Substitutions in a minibinder against a Lactobacillales oxidoreductase

The target is an NAD(P)-dependent oxidoreductase from Lactobacillales.

Target sequence, possibly a single domain: MSSSKTIGIIGGGQLGQMMAISAIYMGHKVIALDPAADCPASRVAEIIVAPYNDVDSLRQLAERCDVLTYEFENVDADGLDA

Starting binder sequence: NNEERFEILKKIIKAYIRKIDRKRKKGGNPEDIKRLIAELNALIVELQIQAMDSGDEEFKERVKSELKEAERILKEFKKELQ

This is the structural model for those sequences.
Amino acid sequence: MSSSKTIGIIGGGQLGQMMAISAIYMGHKVIALDPAADCPASRVAEIIVAPYNDVDSLRQLAERCDVLTYEFENVDADGLDA
Amino acid sequence: NNEERFEILKKIIKAYIRKIDRKRKKGGNPEDIKRLIAELNALIVELQIQAMDSGDEEFKERVKSELKEAERILKEFKKELQ
Repeated sequence: MSSSKTIGIIGGGQLGQMMAISAIYMGHKVIALDPAADCPASRVAEIIVAPYNDVDSLRQLAERCDVLTYEFENVDADGLDA
Repeated sequence: NNEERFEILKKIIKAYIRKIDRKRKKGGNPEDIKRLIAELNALIVELQIQAMDSGDEEFKERVKSELKEAERILKEFKKELQ
């Protein structure tokens, strides 16, 4: 196993929840960003509640996480060019 | 060692891609396909983490290069979910 990391997921819907579960199984922690506090991923991850294009929230996510990934790339990738 | 783990994960990633592709074409269970896509995403992230942990710039570049196709395929799989 690799070292434990914090993985950020942009999107907390059903696919995001499944991605978070897989990452946790591999020994990692997950923070997701989603506009809904009660999104599916909230059951397994801390949620930064914000719109997908909120630059300040995306920056917070990036600062707290070692790796970022998207639930769906089209959600709004134009606002985050990390 | 890093090389052995990298080669193992690459094989697993390729197997996931083949399995997802077969299930899509045969009209497999959508929830199973979605879960496999989420697991594929997590495996790709795991490989990125191994590259980060290595501290070896040549290895990092090789991993980045070899993951490009897998990331492209993952993006296509996600588009079909929408």

All structures and binding outcomes here are computed predictions, and none has been measured experimentally.

1. E46L+K79E. Binder Glu46, in helix 2, hydrogen-bonds to target Ser2 and His28, while Lys79, in binder helix 3, has no consistent contact. With both substitutions in place, the binder is predicted to fall far short of the starting design, which remains the parent sequence. The variant cannot be placed reliably on the target. Leucine's inability to make the glutamate's hydrogen bonds is a likely cause, though the charge reversal at 79 may contribute.

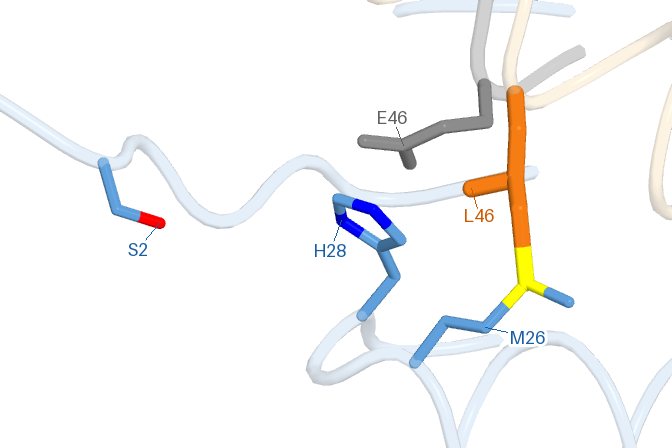
E46L near target Ser2, Met26 and His28, with the old side chain in gray, the new one in orange and target residues in blue. Dashes in these pictures mark polar contacts in a single prediction; the discussion ignores those that don't recur across predictions.

2. K34M. Binder Lys34, in helix 2, lies against target Gln14 and Met18 and hydrogen-bonds to the former. Following K34M, predicted binding is enhanced, and the variant becomes the parent sequence. Methionine gives up the hydrogen bond but keeps both neighbors and adds target Leu15, while binder Lys78 gains a salt bridge to target Glu73. A nonpolar side chain probably suits this leucine and methionine surface better than a charged one.

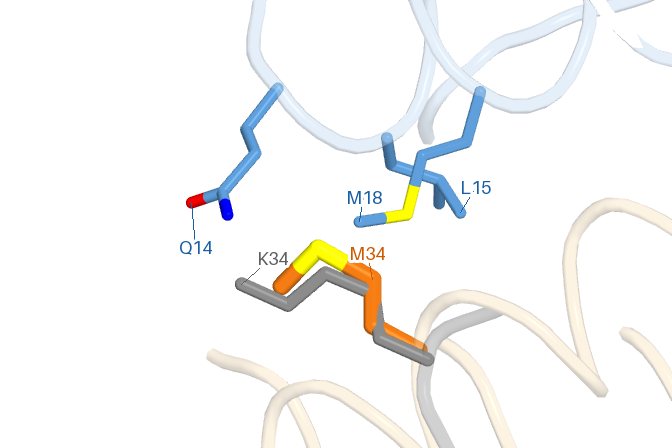
K34M with target Gln14, Leu15 and Met18.

3. E39Q. Binder Glu39, in helix 2, only grazes target Ser22. In this variant, modelled recognition of the target is about equal to that of the parent sequence, which is kept. Glutamine makes the same faint contact, suggesting that the charge here matters little.

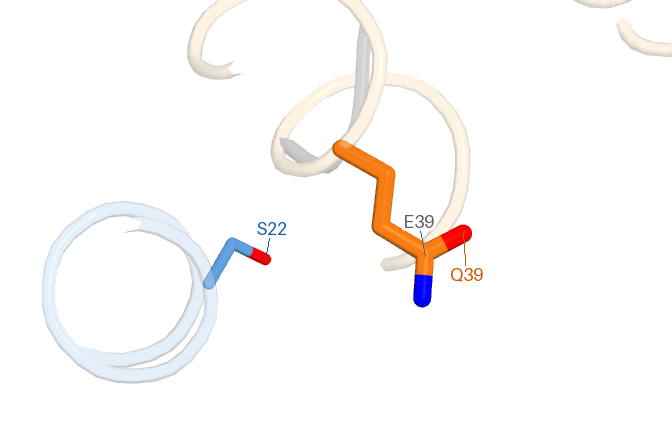
E39Q beside target Ser22.

4. E31T. In the parent sequence, Glu31 of helix 2 rests against target Met18. With E31T in place, the binder is predicted to roughly match the parent sequence, and the substitution is dropped. Threonine just brushes target Gln14 and Met18, and binder Ile49 loses target Ile7. The glutamate's packing seems dispensable.

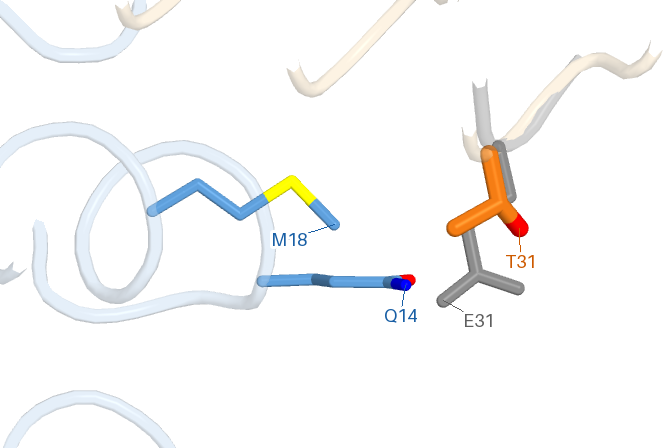
E31T with target Gln14 and Met18.

5. A38F. Binder Ala38, in helix 2, sits against target Met18 and Met19. Following A38F, computed binding is sharply reduced, so alanine stays. No dependable bound arrangement emerges. The helices probably approach too closely here to admit an aromatic ring.

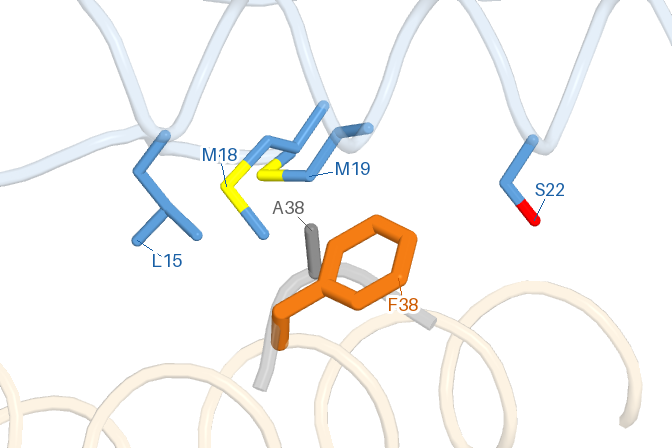
A38F among target Leu15, Met18, Met19 and Ser22.

6. E31L+I37V. In binder helix 2, Glu31 contacts target Met18, and Ile37 scarcely reaches target Leu15. In this variant, predicted recognition is comparable to that of the parent sequence, which stands. Leu31 skims target Gln14 and Met18, and Val37 remains marginal. Binder Val45 and Ile49 lose target Ile7, and binder Lys78 loses target Leu15, without evident cost. Both substituted positions appear peripheral.

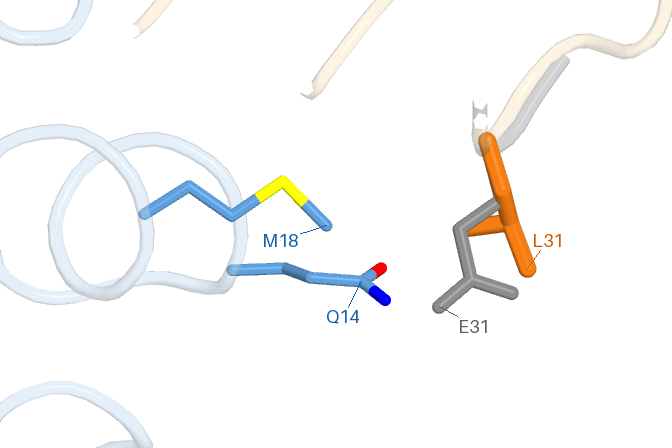
E31L with target Gln14 and Met18.

7. M34L+E39Y. Binder Met34 touches target Gln14, Leu15 and Met18, and binder Glu39 lightly meets target Ser22. With this pair in place, the binder is expected to perform much like the parent sequence, and neither change is kept. Leucine retains the methionine's partners, consistent with a general preference for nonpolar packing at 34. Tyrosine reaches target Met26, but losses may offset this: binder Val45 parts from target Ile7 and Thr69, and binder Ile49 from target Ile7.

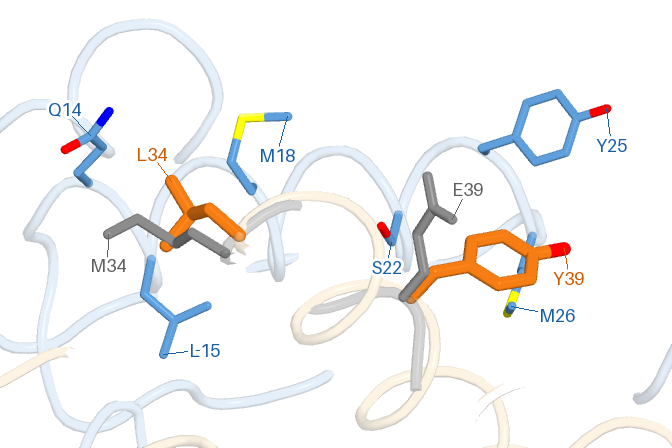
M34L+E39Y with target Gln14, Leu15, Met18, Ser22, Tyr25 and Met26.

8. N41G+L81M. Binder Asn41, in helix 2, contacts target Met19 and hydrogen-bonds to target Thr69. Binder Leu81, in helix 3, leans on target Leu15 and Phe72. Following these substitutions, predicted binding is reduced, and the parent sequence is retained. Glycine makes no lasting contact, methionine only grazes the leucine's partners, and binder Gln82 loses a hydrogen bond to target Asn74. Either site could account for the decline, and glycine may also loosen the helix.

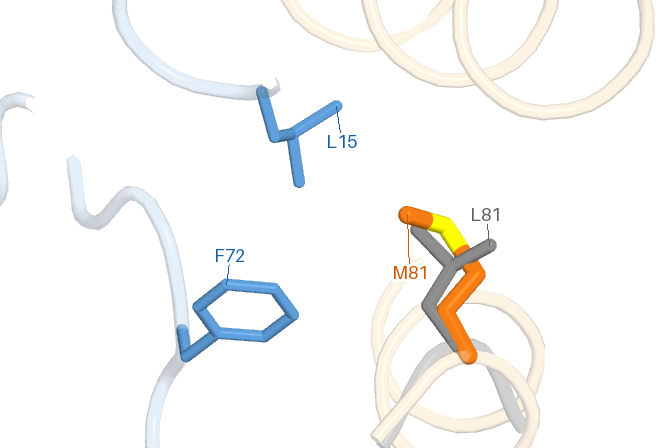
L81M with target Leu15 and Phe72.

9. E31V+M52G. Toward opposite ends of binder helix 2, Glu31 meets target Met18 and Met52 meets target Val67. In this variant, computed recognition is on a par with that of the parent sequence, which carries on. Valine makes faint contact with target Gln14 and Met18, glycine has no stable partner, and binder Gln50 picks up target Ser2. Neither original side chain seems essential.

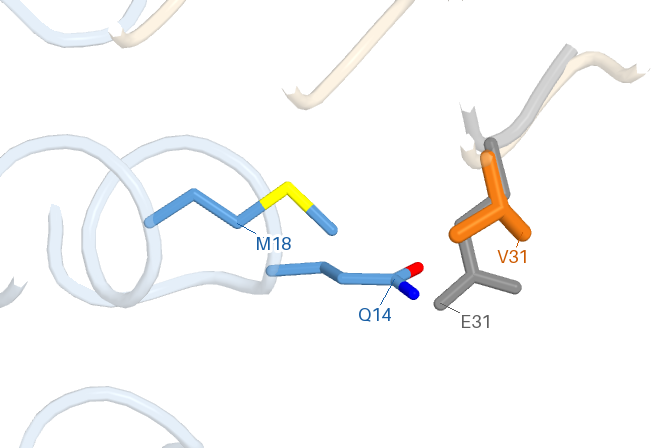
E31V with target Gln14 and Met18.

10. K75A. Binder Lys75, in helix 3, lies against target Glu73. With K75A in place, the modelled binder appears to match the parent sequence, and lysine stays. Alanine still touches the same glutamate, so the lysine's length and charge probably add little.

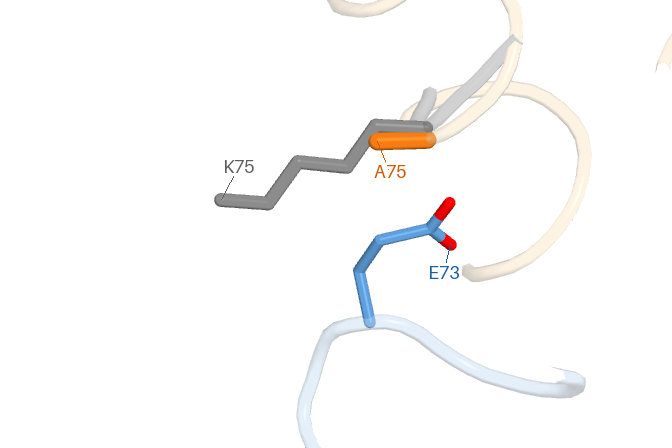
K75A beside target Glu73.

11. A38E. The methyl group of binder Ala38 faces target Met18 and Met19. Following A38E, predicted binding is greatly reduced, and the variant is discarded. No reliable complex is obtained. Burying a carboxylate against methionines should be costly, but since phenylalanine also fails here, excess size is the simplest shared explanation.

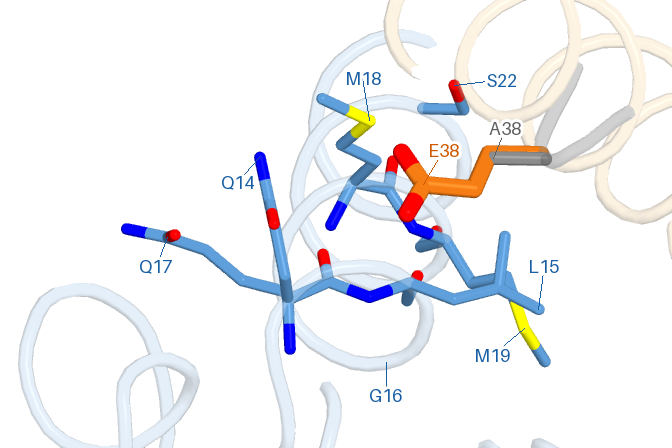
A38E laid onto the parent sequence's pose, with target Gln14, Leu15, Gly16, Gln17, Met18, Met19 and Ser22.

12. E39D+I49Y. Binder Glu39 brushes target Ser22, while Ile49, farther along binder helix 2, nestles among target Lys5, Ile7, His28 and Val67. In this variant, predicted recognition is far poorer than in the parent sequence, which is kept. Aspartate hydrogen-bonds to target Ser22, and tyrosine holds only target Lys5 and Val67. Binder Val45 and Met52 lose target Ile7 and Val67, respectively, and binder Glu46 loses its hydrogen bond to target Ser2. Losses clustered around 49 suggest that the ring wedges this region apart, although neither substitution is tested alone.

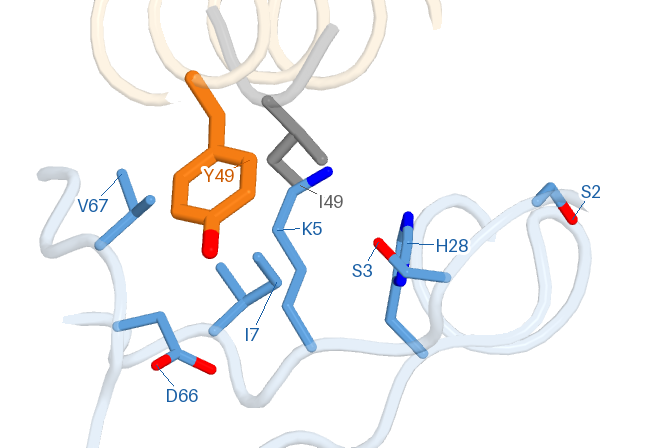
I49Y among target Ser2, Ser3, Lys5, Ile7, His28, Asp66 and Val67.

13. L43V+Q82H. Binder Leu43, in helix 2, touches target Met26. The binder's terminal Gln82 rests on target Phe72 and hydrogen-bonds to target Asn74. With both changes in place, the binder is predicted to underperform the parent sequence, so neither is adopted. Valine hardly reaches target Met26, histidine skims target Phe72 without the hydrogen bond, and binder Ile49 loses target Ile7. Looser contact at either substituted site could be responsible.

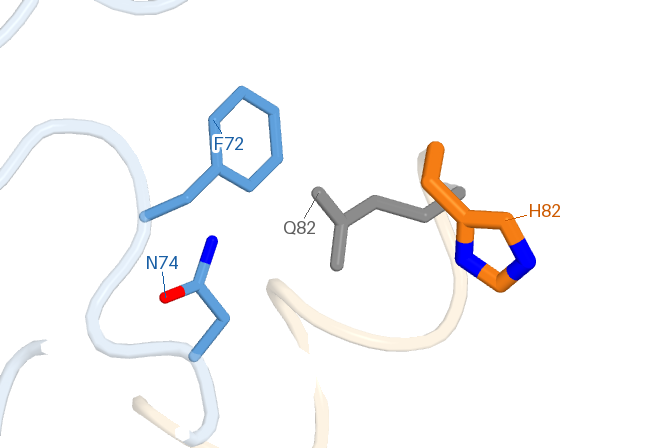
Q82H with target Phe72 and Asn74.

14. A42I+L67I. Binder Ala42, in helix 2, contacts target Ser22 and Met26, while Leu67, in binder helix 3, has no regular target partner. Following these substitutions, modelled binding is enhanced, and both enter the parent sequence. Binder Ile42 engages target Met19, Ser22 and Ala23, while binder Ile67 stays off the interface. Binder Gln48 gains target Val67, though binder Leu43 loses target Met26 and binder Ile49 loses target Ile7 and His28. Fuller nonpolar packing at 42 is a plausible reason, but an indirect effect of L67I cannot be excluded.

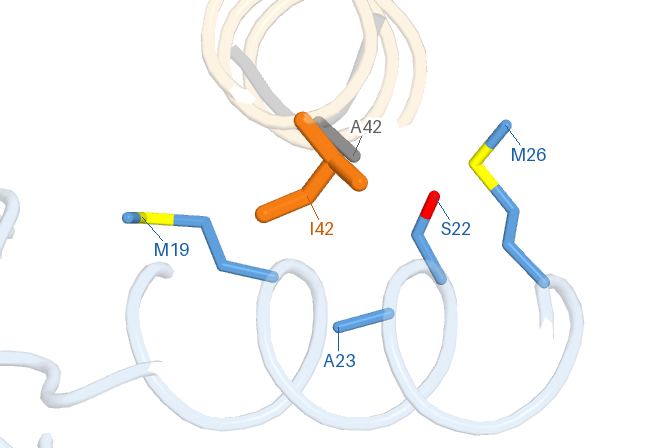
A42I with target Met19, Ser22, Ala23 and Met26.

15. E39Q. In the new parent sequence, Glu39 still only grazes target Ser22. In this variant, predicted recognition is about equal to that of the parent sequence, and glutamate stays. Glutamine is just as marginal, while binder Ile42 and Leu43 pick up target Met26 without apparent benefit. The charge at 39 again seems unimportant.

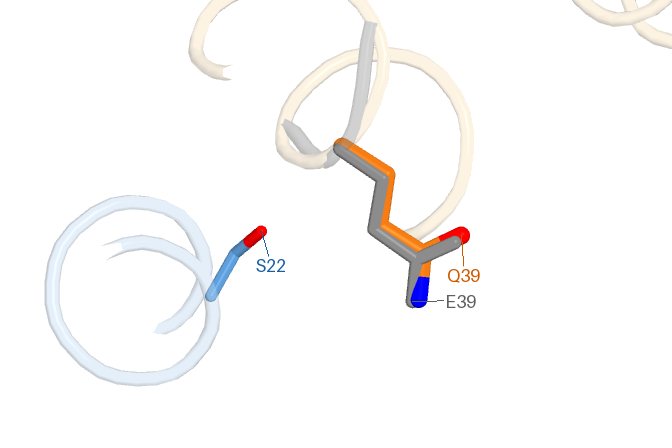
E39Q next to target Ser22.

16. V63L+E66F. Neither Val63 nor Glu66, both in binder helix 3, consistently touches the target. With this pair in place, the binder is expected to roughly match the parent sequence, which stands. The new side chains also stay clear of the target, probably explaining the neutral result. Binder Ile49 gains target Ile7 and Val67 as binder Gln48 loses the latter.

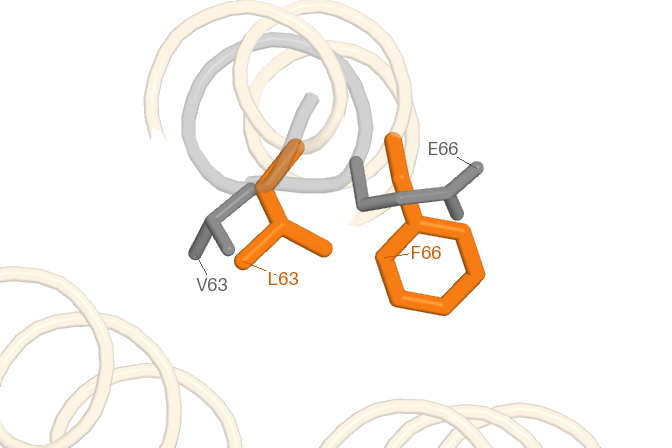
V63L+E66F, with no target residue near enough to draw.

17. I12L+I37V. Binder Ile12, in helix 1, has no persistent target contact, and binder Ile37 brushes target Leu15. Following these substitutions, computed binding is essentially unaltered, and neither is carried forward. Leucine remains off the interface and valine keeps the faint contact, so these conservative changes probably leave the binding face intact.

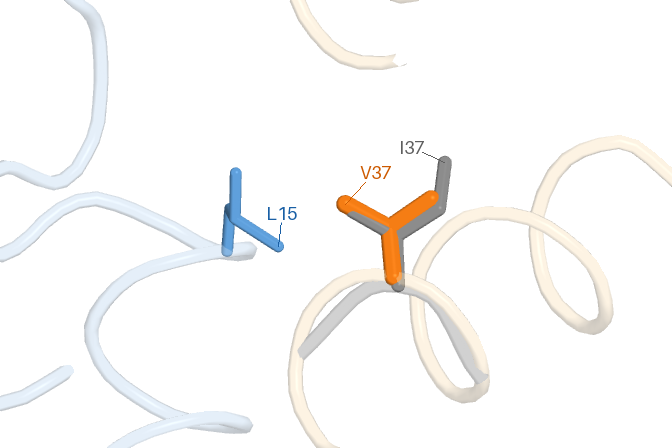
I37V beside target Leu15.

The best design carries K34M+A42I+L67I. Its interface is modelled with confidence, and it is predicted to bind far better than the starting design.

Final binder sequence: NNEERFEILKKIIKAYIRKIDRKRKKGGNPEDIMRLIAELNILIVELQIQAMDSGDEEFKERVKSEIKEAERILKEFKKELQ

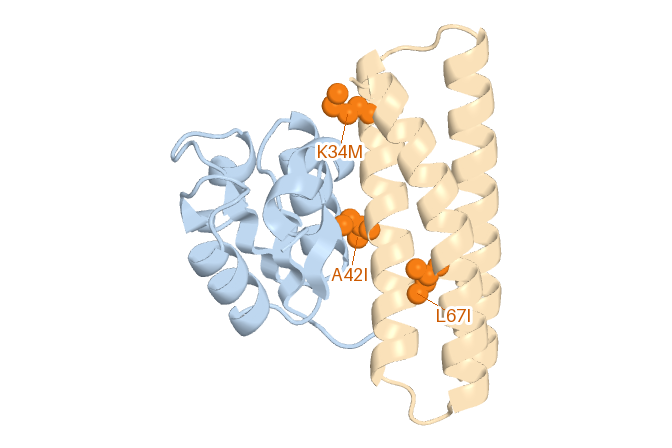
The whole final complex, with the target in pale blue, the binder in pale orange and the side chains of K34M+A42I+L67I as orange spheres.

The predictions favor a binder whose helix 2 presents a closely fitted, largely nonpolar face to target Leu15, Met18, Met19 and Ala23. On the binder, that means methionine or perhaps leucine at 34, a small alanine at 38, and isoleucine at 42, whose gain is seen only together with L67I. Binder Val45 and Ile49 extend this aliphatic face toward target Lys5, Ile7 and Val67.

The favored design also keeps polar links from binder Asn41 to target Thr69, binder Glu46 to target Ser2 and His28, and binder Asp53 to target Ser3 and Lys5. Binder Lys78, Leu81 and Gln82 gather around target Phe72, with the lysine also pairing with target Glu73. None of these is varied alone, so their individual weight is uncertain.

Binder positions 31, 37, 52 and 75 tolerate the changes tried without predicted gain, as does 39 with glutamine or tyrosine. The predictions argue most directly against a bulky or charged residue at 38. On the evidence of paired substitutions, they also discourage tyrosine at 49, removing the hydrogen-bonding side chains at 41 and 46, and loosening the contacts around target Phe72.